The target is a periplasmic or secreted lipoprotein from Pelotomaculum, possibly a single domain of it.

Target sequence: MGVTFTFEDIREICRRLGLSVRKSRNNYVLEGTDSEGNFLRVSVHWKADGRNLAKGTVSQIAKDLGFKDVADMRGFLQNKKRKR

Starting nanobody, numbered sequentially along the chain: QVQLVESGGGSVQAGGSLRLSCAASGSINPNTIMAWFRQAPGKGREGVAVIDGDTAYADAVKGRFTISQDNAKNTLYLQMNSLKPEDTAMYYCAALISGSVLRARLRISDFDYWGQGTQVTVSS

A model of the two together, with the target as the first chain:
């Protein structure tokens, strides 16, 4: 409810994690490998009616990218020296 | 049920190129996810490139390696350009037959079939 992320926030997080962001049909795909060498491919449905991602989508992205929760991901974004 | 055989490995100087091939036989279907993994001495096996209609690459190889597929020949390729000594590893072809389900993470343990590997050695 109180914490929101834009698509541009997610792009910056991905850039710092070494992940690519691309458009595929109706989705954006966040992709690459994690620190354990597993492939990551996170599909995000972007709706034309909003710039903020839905709260549930943000929560799933945080888990899929390896953050503890949304707050952890916010902290990563805000601290530019943090590595993961 | 599925056999994967890699070829095209070898020794090359830094800056060189190699093209790896993986011949697949047996029960391959259109939903199969194909991937290349690699394992350097003393390191864990890690993903390099994956294809299932779309592609994804490890950050270390993006822009230098290209995964592609010839469905008519059931053959997976990895074009490796601008090779660096840190690309030295055993390269493995892998297949995930039941890969139609969207997953955020494709782990090494998710892949059903593996080739024997082909060695790539890049000297400085």
């Amino acid at each position: 409810m109180g914490v929101t992320f834009t698509f541009e926030d997610i792009r910056e997080i991905c850039r710092r994690l070494g992940l690519s962001v691309r458009k595929s049909r109706n989705n954006y795909v966040l992709e690459g490998t994690d620190s354990e060498g597993n492939f990551l491919r996170v599909s995000v449905h972007w709706k034309a009616d909003g710039r903020n991602l839905a709260k549930g989508t943000v929560s799933q992205i945080a888990k899929d990218l390896g953050f503890k929760d949304v707050a952890d991901m916010r902290g990563f974004l805000q601290n530019k020296k943090r590595k993961r | 049920q599925v056999q994967l055989v890699e070829s095209g490995g070898g020794s090359v100087q830094a800056g060189g190129s190699l093209r790896l091939s993986c011949a697949a036989s047996g029960s391959i279907n259109p939903n199969t996810i194909m991937a290349w993994f690699r394992q350097a001495p003393g390191k864990g096996r890690e993903g390099v490139a994956v294809i299932d209609g779309d592609t994804a690459y490890a950050d270390a190889v993006k822009g230098r390696f290209t995964i592609s597929q010839d469905n008519a020949k059931n053959t997976l390729y990895l074009q490796m350009n601008s090779l660096k000594p840190e690309d030295t590893a055993m390269y493995y072809c892998a297949a995930l037959i039941s890969g139609s389900v969207l997953r955020a993470r494709l782990r090494i343990s998710d892949f059903d079939y593996w080739g024997q590997g082909t060695q790539v050695t890049v000297s400085s």

All structures and outcomes here are computed rather than measured, and real binding may differ.

## Variant 1: Neighbors in CDR3

Q: What does R105T/L106W do to the starting nanobody?

A: It is predicted to destabilize the complex. R105 forms a salt bridge with target D34 and rests against N38 and L40, while L106 makes a backbone hydrogen bond with target F39. Threonine cannot keep that salt bridge, but the variant has no reliable placement, so the cause is uncertain.

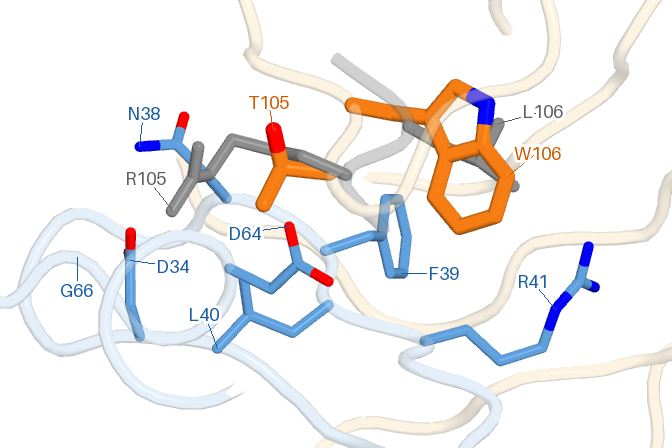
R105T/L106W near target D34, N38 and F39, with old side chains gray, new ones orange and target residues blue. Here and below, any dashes link polar atoms that lie close in one sampled model; only those that persist from model to model count as bonds in the text.

## Variant 2: Two aromatics and a proline

Q: How does V50F/A104P/L106W fare?

A: It scores above the starting design and becomes the parent. F50 in CDR2 and W106 keep their predecessors' contact with target F39 and also reach R41, plausibly because broad rings suit both a phenyl group and arginine's flat tip. P104 preserves the backbone hydrogen bond with target R41. Binder F111 also meets F39, and T55 gains a hydrogen bond to R41.

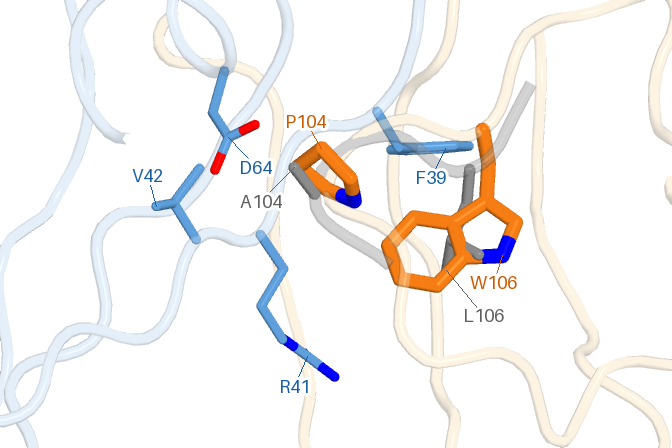
A104P/L106W beside target F39, R41, V42 and D64.

## Variant 3: Positions 57, 58 and 105

Q: What happens with Y57W/A58Y/R105N?

A: It scores far below the parent, with no dependable pose. In CDR2, Y57 grazes target G32 and T33, and A58 sits against T33. Larger rings may crowd this spot, while N105 gives up the charge that pairs with target D34.

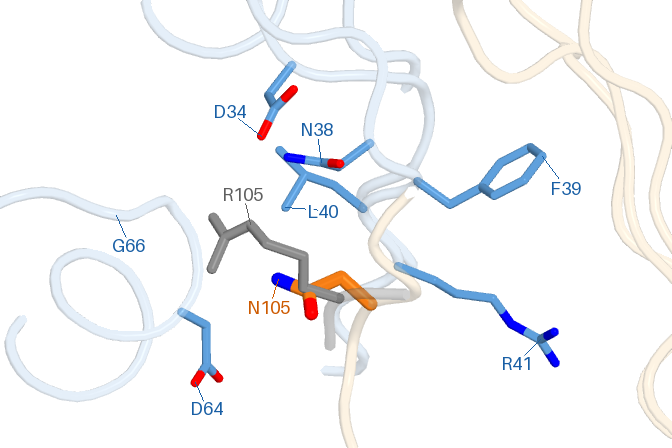
R105N near target D34, N38 and L40.

## Variant 4: Leucine, glutamate and histidine

Q: What is the effect of F50L/D54E/F111H?

A: It is predicted to be very harmful, leaving the pose unresolved. Binder F50 and F111 both contact target F39, so a smaller leucine and a more polar histidine could thin that hydrophobic cluster. D54E keeps the charge but lengthens the side chain that pairs with target R22.

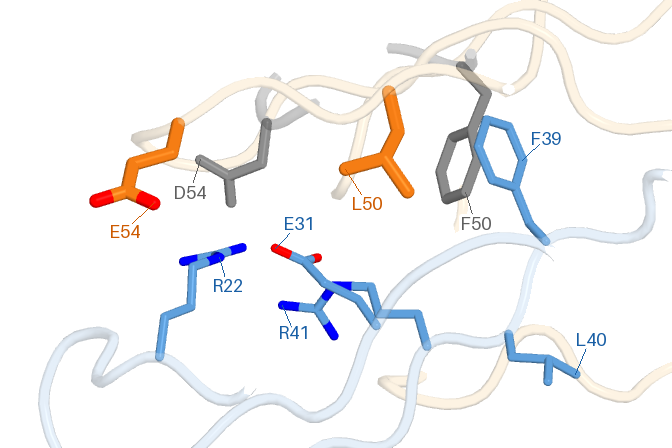
F50L/D54E near target R22, F39 and R41.

## Variant 5: Positions 57 and 104

Q: Where does Y57R/P104L land?

A: It scores below the parent and cannot be placed reliably. Y57 only brushes the target, whereas P104 lies against target D64 and bonds to R41 through its backbone. Leucine may loosen the loop, and R57 adds positive charge to a binder facing a basic protein.

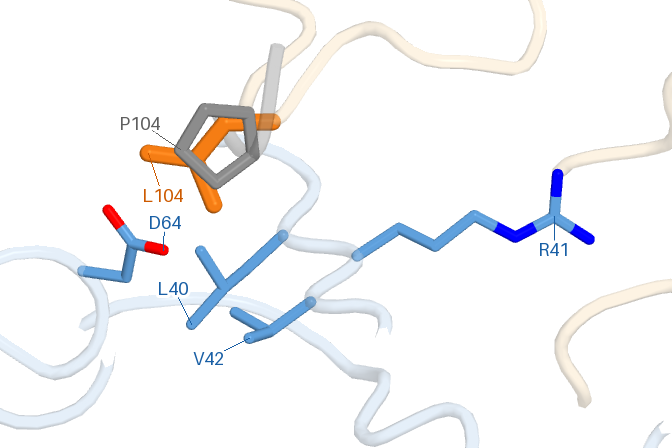
P104L beside target R41, V42 and D64.

## Variant 6: Two aliphatic side chains

Q: What comes of T55I/R105L?

A: It is predicted to destabilize the complex greatly, and no clear pose emerges. Binder T55 has a hydrogen bond with target R41, and R105 has its salt bridge with D34. Both become purely hydrophobic, perhaps a poor match for these charged surroundings.

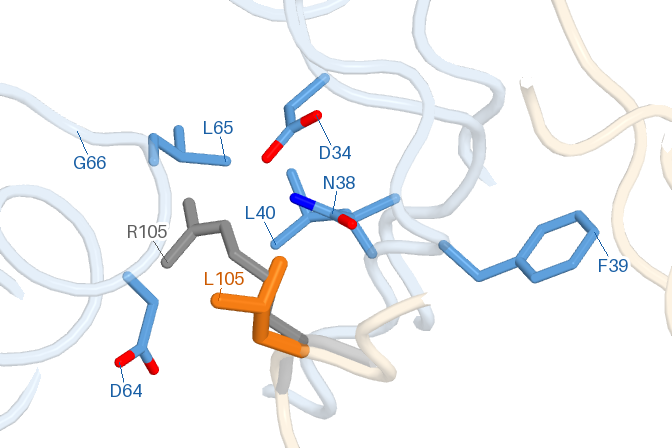
R105L near target D34, N38 and L40.

## Variant 7: Two tyrosines and a leucine

Q: How does F50Y/R103L/F111Y compare?

A: It scores far below the parent, without a trustworthy pose. R103 in CDR3 hardly reaches target R41, but F50 and F111 both lie against F39. Tyrosine adds a hydroxyl to each ring, which may find no room or partner there.

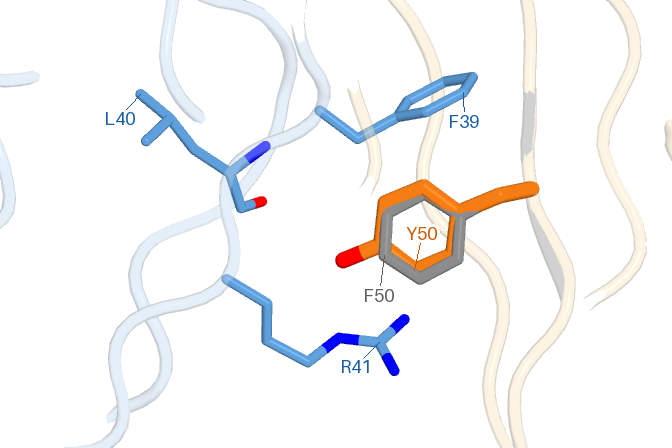
F50Y near target F39, L40 and R41, with the variant laid onto the earlier design's pose.

## Variant 8: Positions 56, 105 and 107

Q: What does A56V/R105T/R107K do?

A: It is predicted to stabilize the complex and is carried forward. V56 in CDR2 extends alanine's contact with target E31 to G32 and R41, and K107 keeps the contact with target N38. T105 gives up the D34 salt bridge, and the F50–R41, T55–R41 and F111–F39 binder–target contacts also go.

Valine's wider reach may compensate, though it is not tested alone. R105T and L106W, unfavorable together in variant 1, now share the parent, so context seems to matter.

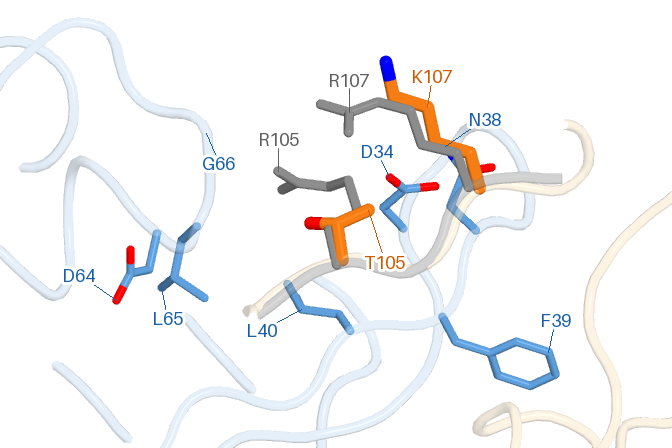
R105T/R107K near target D34, N38 and L40.

## Variant 9: Charges in CDR2

Q: What follows from F50R/T55D?

A: It is predicted to be very harmful, and the pose becomes uncertain. Arginine replaces a ring lying on target F39 and brings a positive charge near R41. Binder T55 skims target E31, which could repel an aspartate.

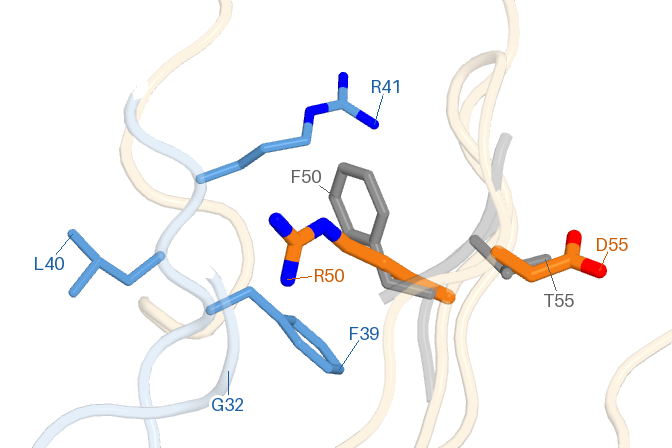
F50R/T55D near target F39 and R41, with the variant laid onto the earlier design's pose.

## Variant 10: Positions 35 and 52

Q: How does A35L/D52W turn out?

A: It scores far below the parent and yields no dependable placement. A35 in CDR1 already touches target F39, so leucine may not fit. Tryptophan removes the charge behind binder D52's salt bridge with target R41.

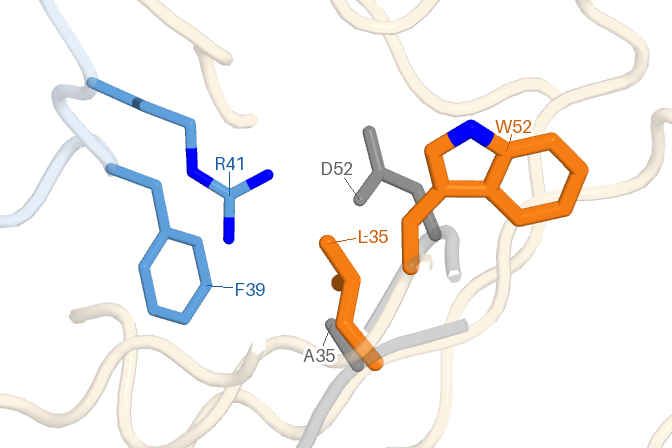
A35L/D52W beside target F39 and R41.

## Variant 11: Positions 58 and 59

Q: What about A58W/D59T?

A: It is predicted to destabilize the complex greatly, with no settled pose. Binder A58 grazes target T33, and D59 rests on G18. As in variant 3, a large ring at 58 may crowd the target loop, though neither variant isolates it.

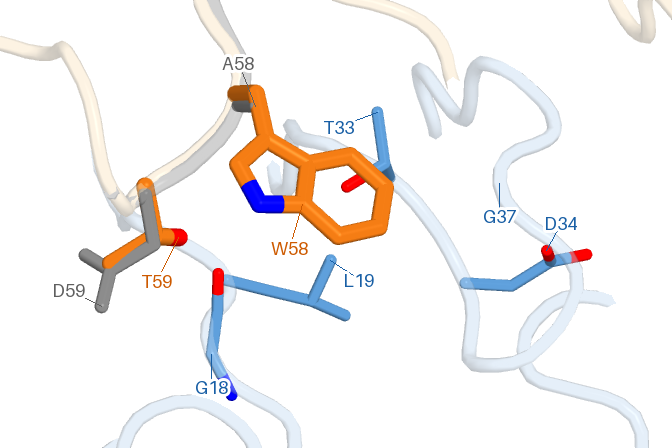
A58W/D59T near target G18 and T33, with the variant laid onto the earlier design's pose.

## Variant 12: Positions 30 and 59

Q: What is the effect of P30S/D59L?

A: It is predicted to be helpful and becomes the parent. Position 30 in CDR1 has no lasting target contact either way. L59 keeps the contact with target G18, where a nonpolar side chain may be easier to bury than a charge. Framework K62 gains a salt bridge with target E31 as V56 loses touch with E31.

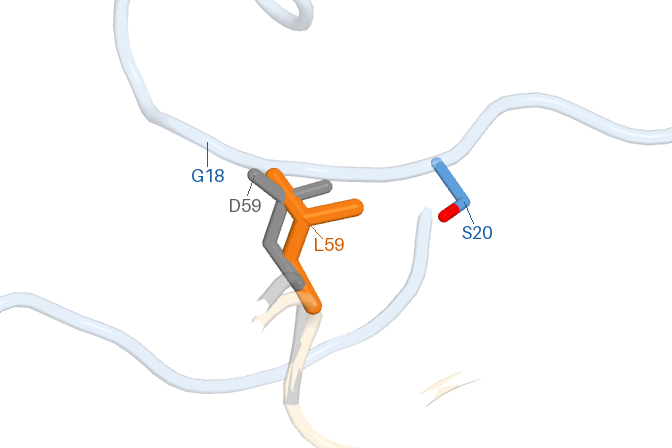
D59L beside target G18 and S20.

## Variant 13: Positions 104 and 105

Q: How does P104L/T105N fare?

A: It scores below the parent. L104 keeps proline's contacts with target R41 and D64, and N105 settles against target L40, which threonine only brushes. These contacts do not explain the drop, though losing proline's rigidity might.

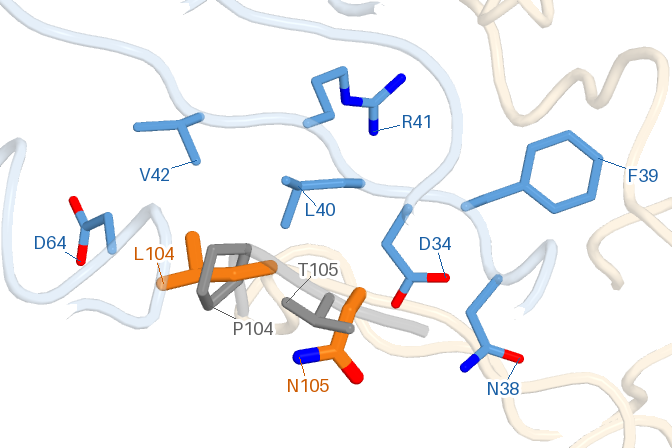
P104L/T105N near target L40, R41 and D64.

## Variant 14: Histidine and valine in CDR3

Q: What happens with P104H/W106V?

A: It is predicted to be harmful. Both positions keep their backbone hydrogen bonds, and binder T105 gains contact with target L40. Valine, however, loses tryptophan's packing against target F39 and R41, a likely cost alongside the loss of proline.

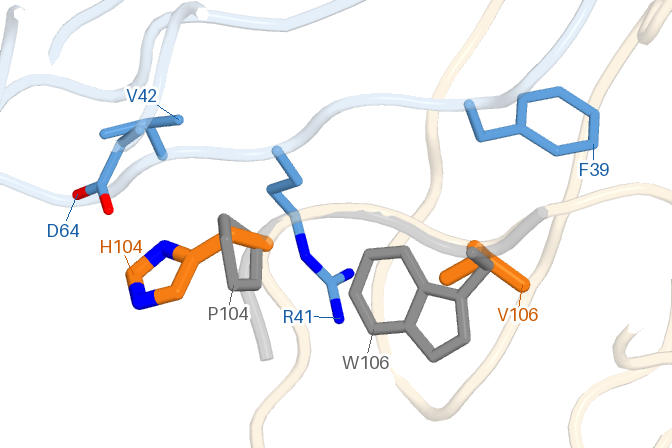
P104H/W106V beside target F39, R41 and D64.

## Variant 15: Early CDR3

Q: What does I97P/S98D/L102S do?

A: It scores about level with the parent, which is retained. None of these positions steadily touches the target, before or after. Binder T105 gains contact with target N38, while K62 loses its E31 salt bridge and W106 its packing against F39 and R41. The contacts do not explain why these losses cost so little.

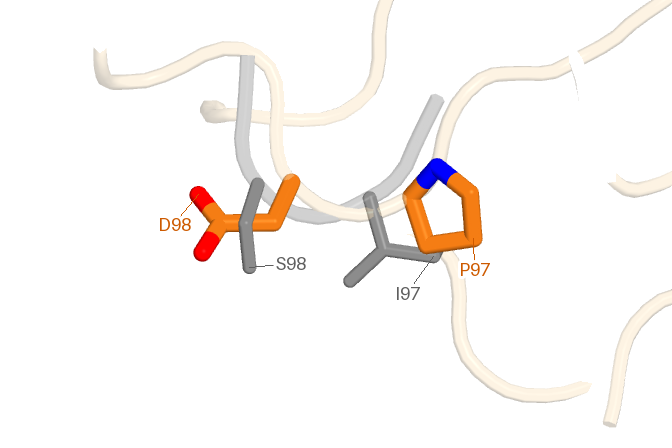
I97P/S98D, with no target residue close enough to be drawn.

## Variant 16: Positions 57, 105 and 108

Q: Where does Y57A/T105D/I108T land?

A: It scores far below the parent and cannot be positioned with confidence. Y57 lightly touches target G32, and I108 makes a backbone hydrogen bond with target N38. Shrinking them may unsettle the binder's loops, while D105 puts a negative charge near target D34 and D64.

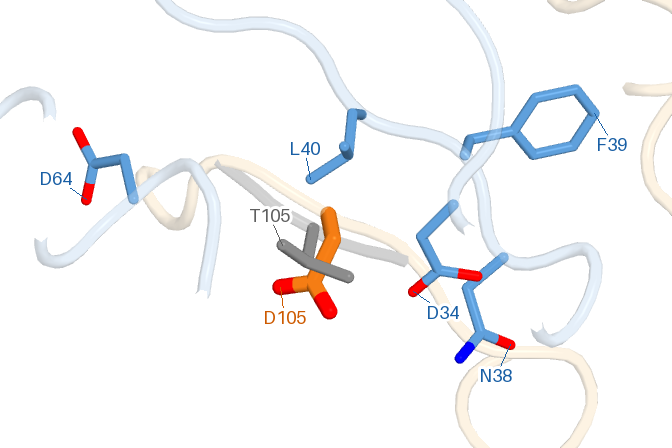
T105D near target D34, N38 and D64.

## Variant 17: Positions 103 and 112

Q: What comes of R103A/D112E?

A: It is predicted to stabilize the complex and becomes the parent. R103 grazes target R41, so alanine may relieve repulsion between like charges. Neither new CDR3 residue steadily touches the target, but binder V56 regains target E31, P104 reaches V42 and I108 meets G37, suggesting an indirect benefit.

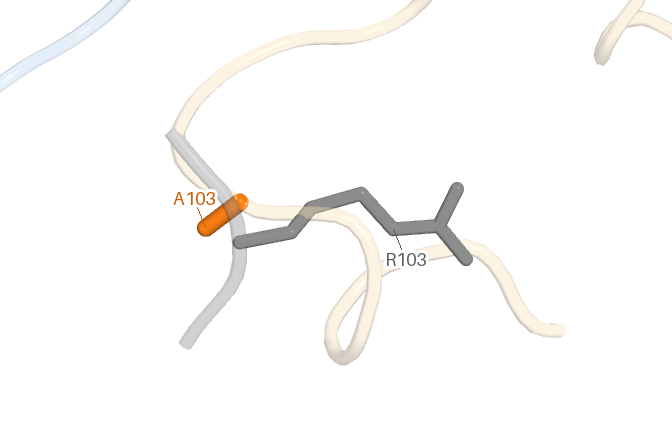
R103A, with no target residue close enough to be drawn.

## Variant 18: Moving an aspartate

Q: How does D52G/Y57D compare?

A: It is predicted to be very harmful. G52 loses the salt bridge with target R41, and D57 takes it over. CDR2 makes new contacts through A58 and L59, but D54 loses its salt bridge with target R22, and V56 leaves E31 and G32. Where the charge sits appears to matter.

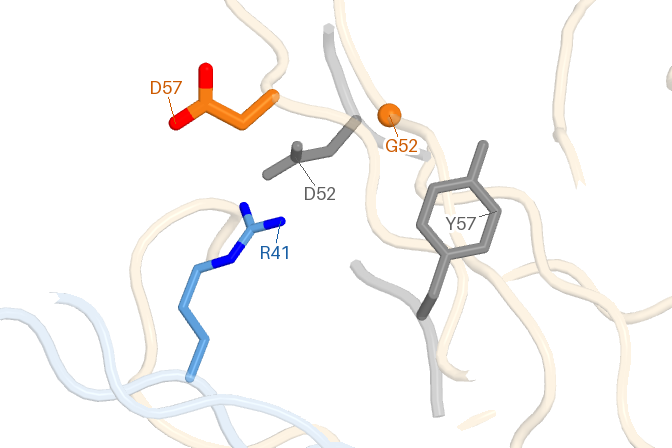
D52G/Y57D beside target R41, with the old binder laid onto the new pose.

## Variant 19: Positions 50, 107 and 110

Q: What is the effect of F50V/K107R/D110S?

A: It scores below the parent. V50 still touches target F39, R107 still touches N38, and position 110 has no steady contact. Binder D54 gains a salt bridge with target R41, but V56 loses E31, F111 loses F39, and K62 approaches the like-charged R22. Thinner packing and repulsion could both contribute.

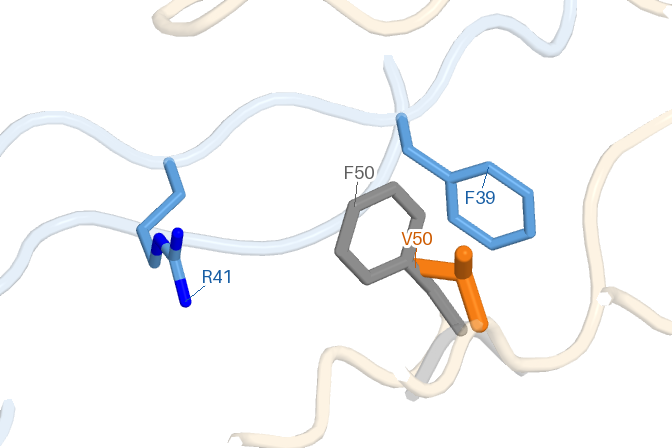
F50V beside target F39 and R41.

## What this target wants

The best design is variant 17, which scores far above the start and has a confidently predicted interface. It carries P30S/V50F/A56V/D59L/R103A/A104P/R105T/L106W/R107K/D112E.

Final sequence: QVQLVESGGGSVQAGGSLRLSCAASGSINSNTIMAWFRQAPGKGREGVAFIDGDTVYALAVKGRFTISQDNAKNTLYLQMNSLKPEDTAMYYCAALISGSVLAPTWKISDFEYWGQGTQVTVSS

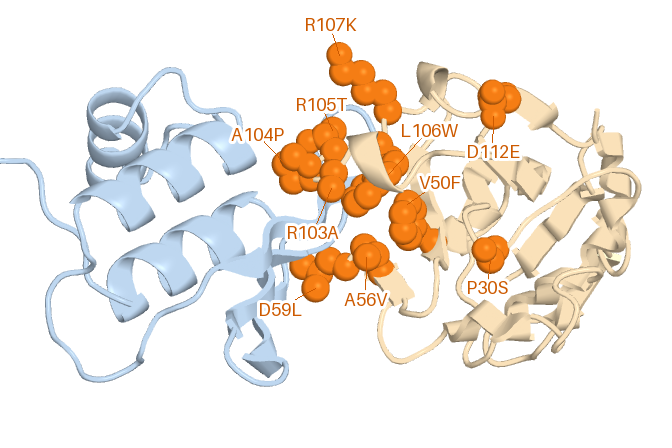
The final complex, with the target pale blue, the binder pale orange and side chains that differ from the start as orange spheres.

Because substitutions come in groups, individual preferences are inferences. The predictions favor a hydrophobic cluster around target F39, built from a small A35 and aromatic F37, F50, W106 and F111. Backbone hydrogen bonds frame it, linking binder G47, P104, W106 and I108 to target G37, R41, F39 and N38, respectively.

They also favor aspartates at binder 52 and 54, facing target R41 and R22, and K62 for its hydrogen bond to target S20. Nonpolar V56 and L59 cover target E31, G32 and G18. In CDR3, the preferred combination has a small residue at 103, proline at 104, threonine at 105 and lysine at 107.

The predictions argue against smaller or more polar replacements for the rings around target F39, and against removing D52. Variants with bulky rings at binder 58, a replacement for Y57 or an acid at 105 also score below their parents.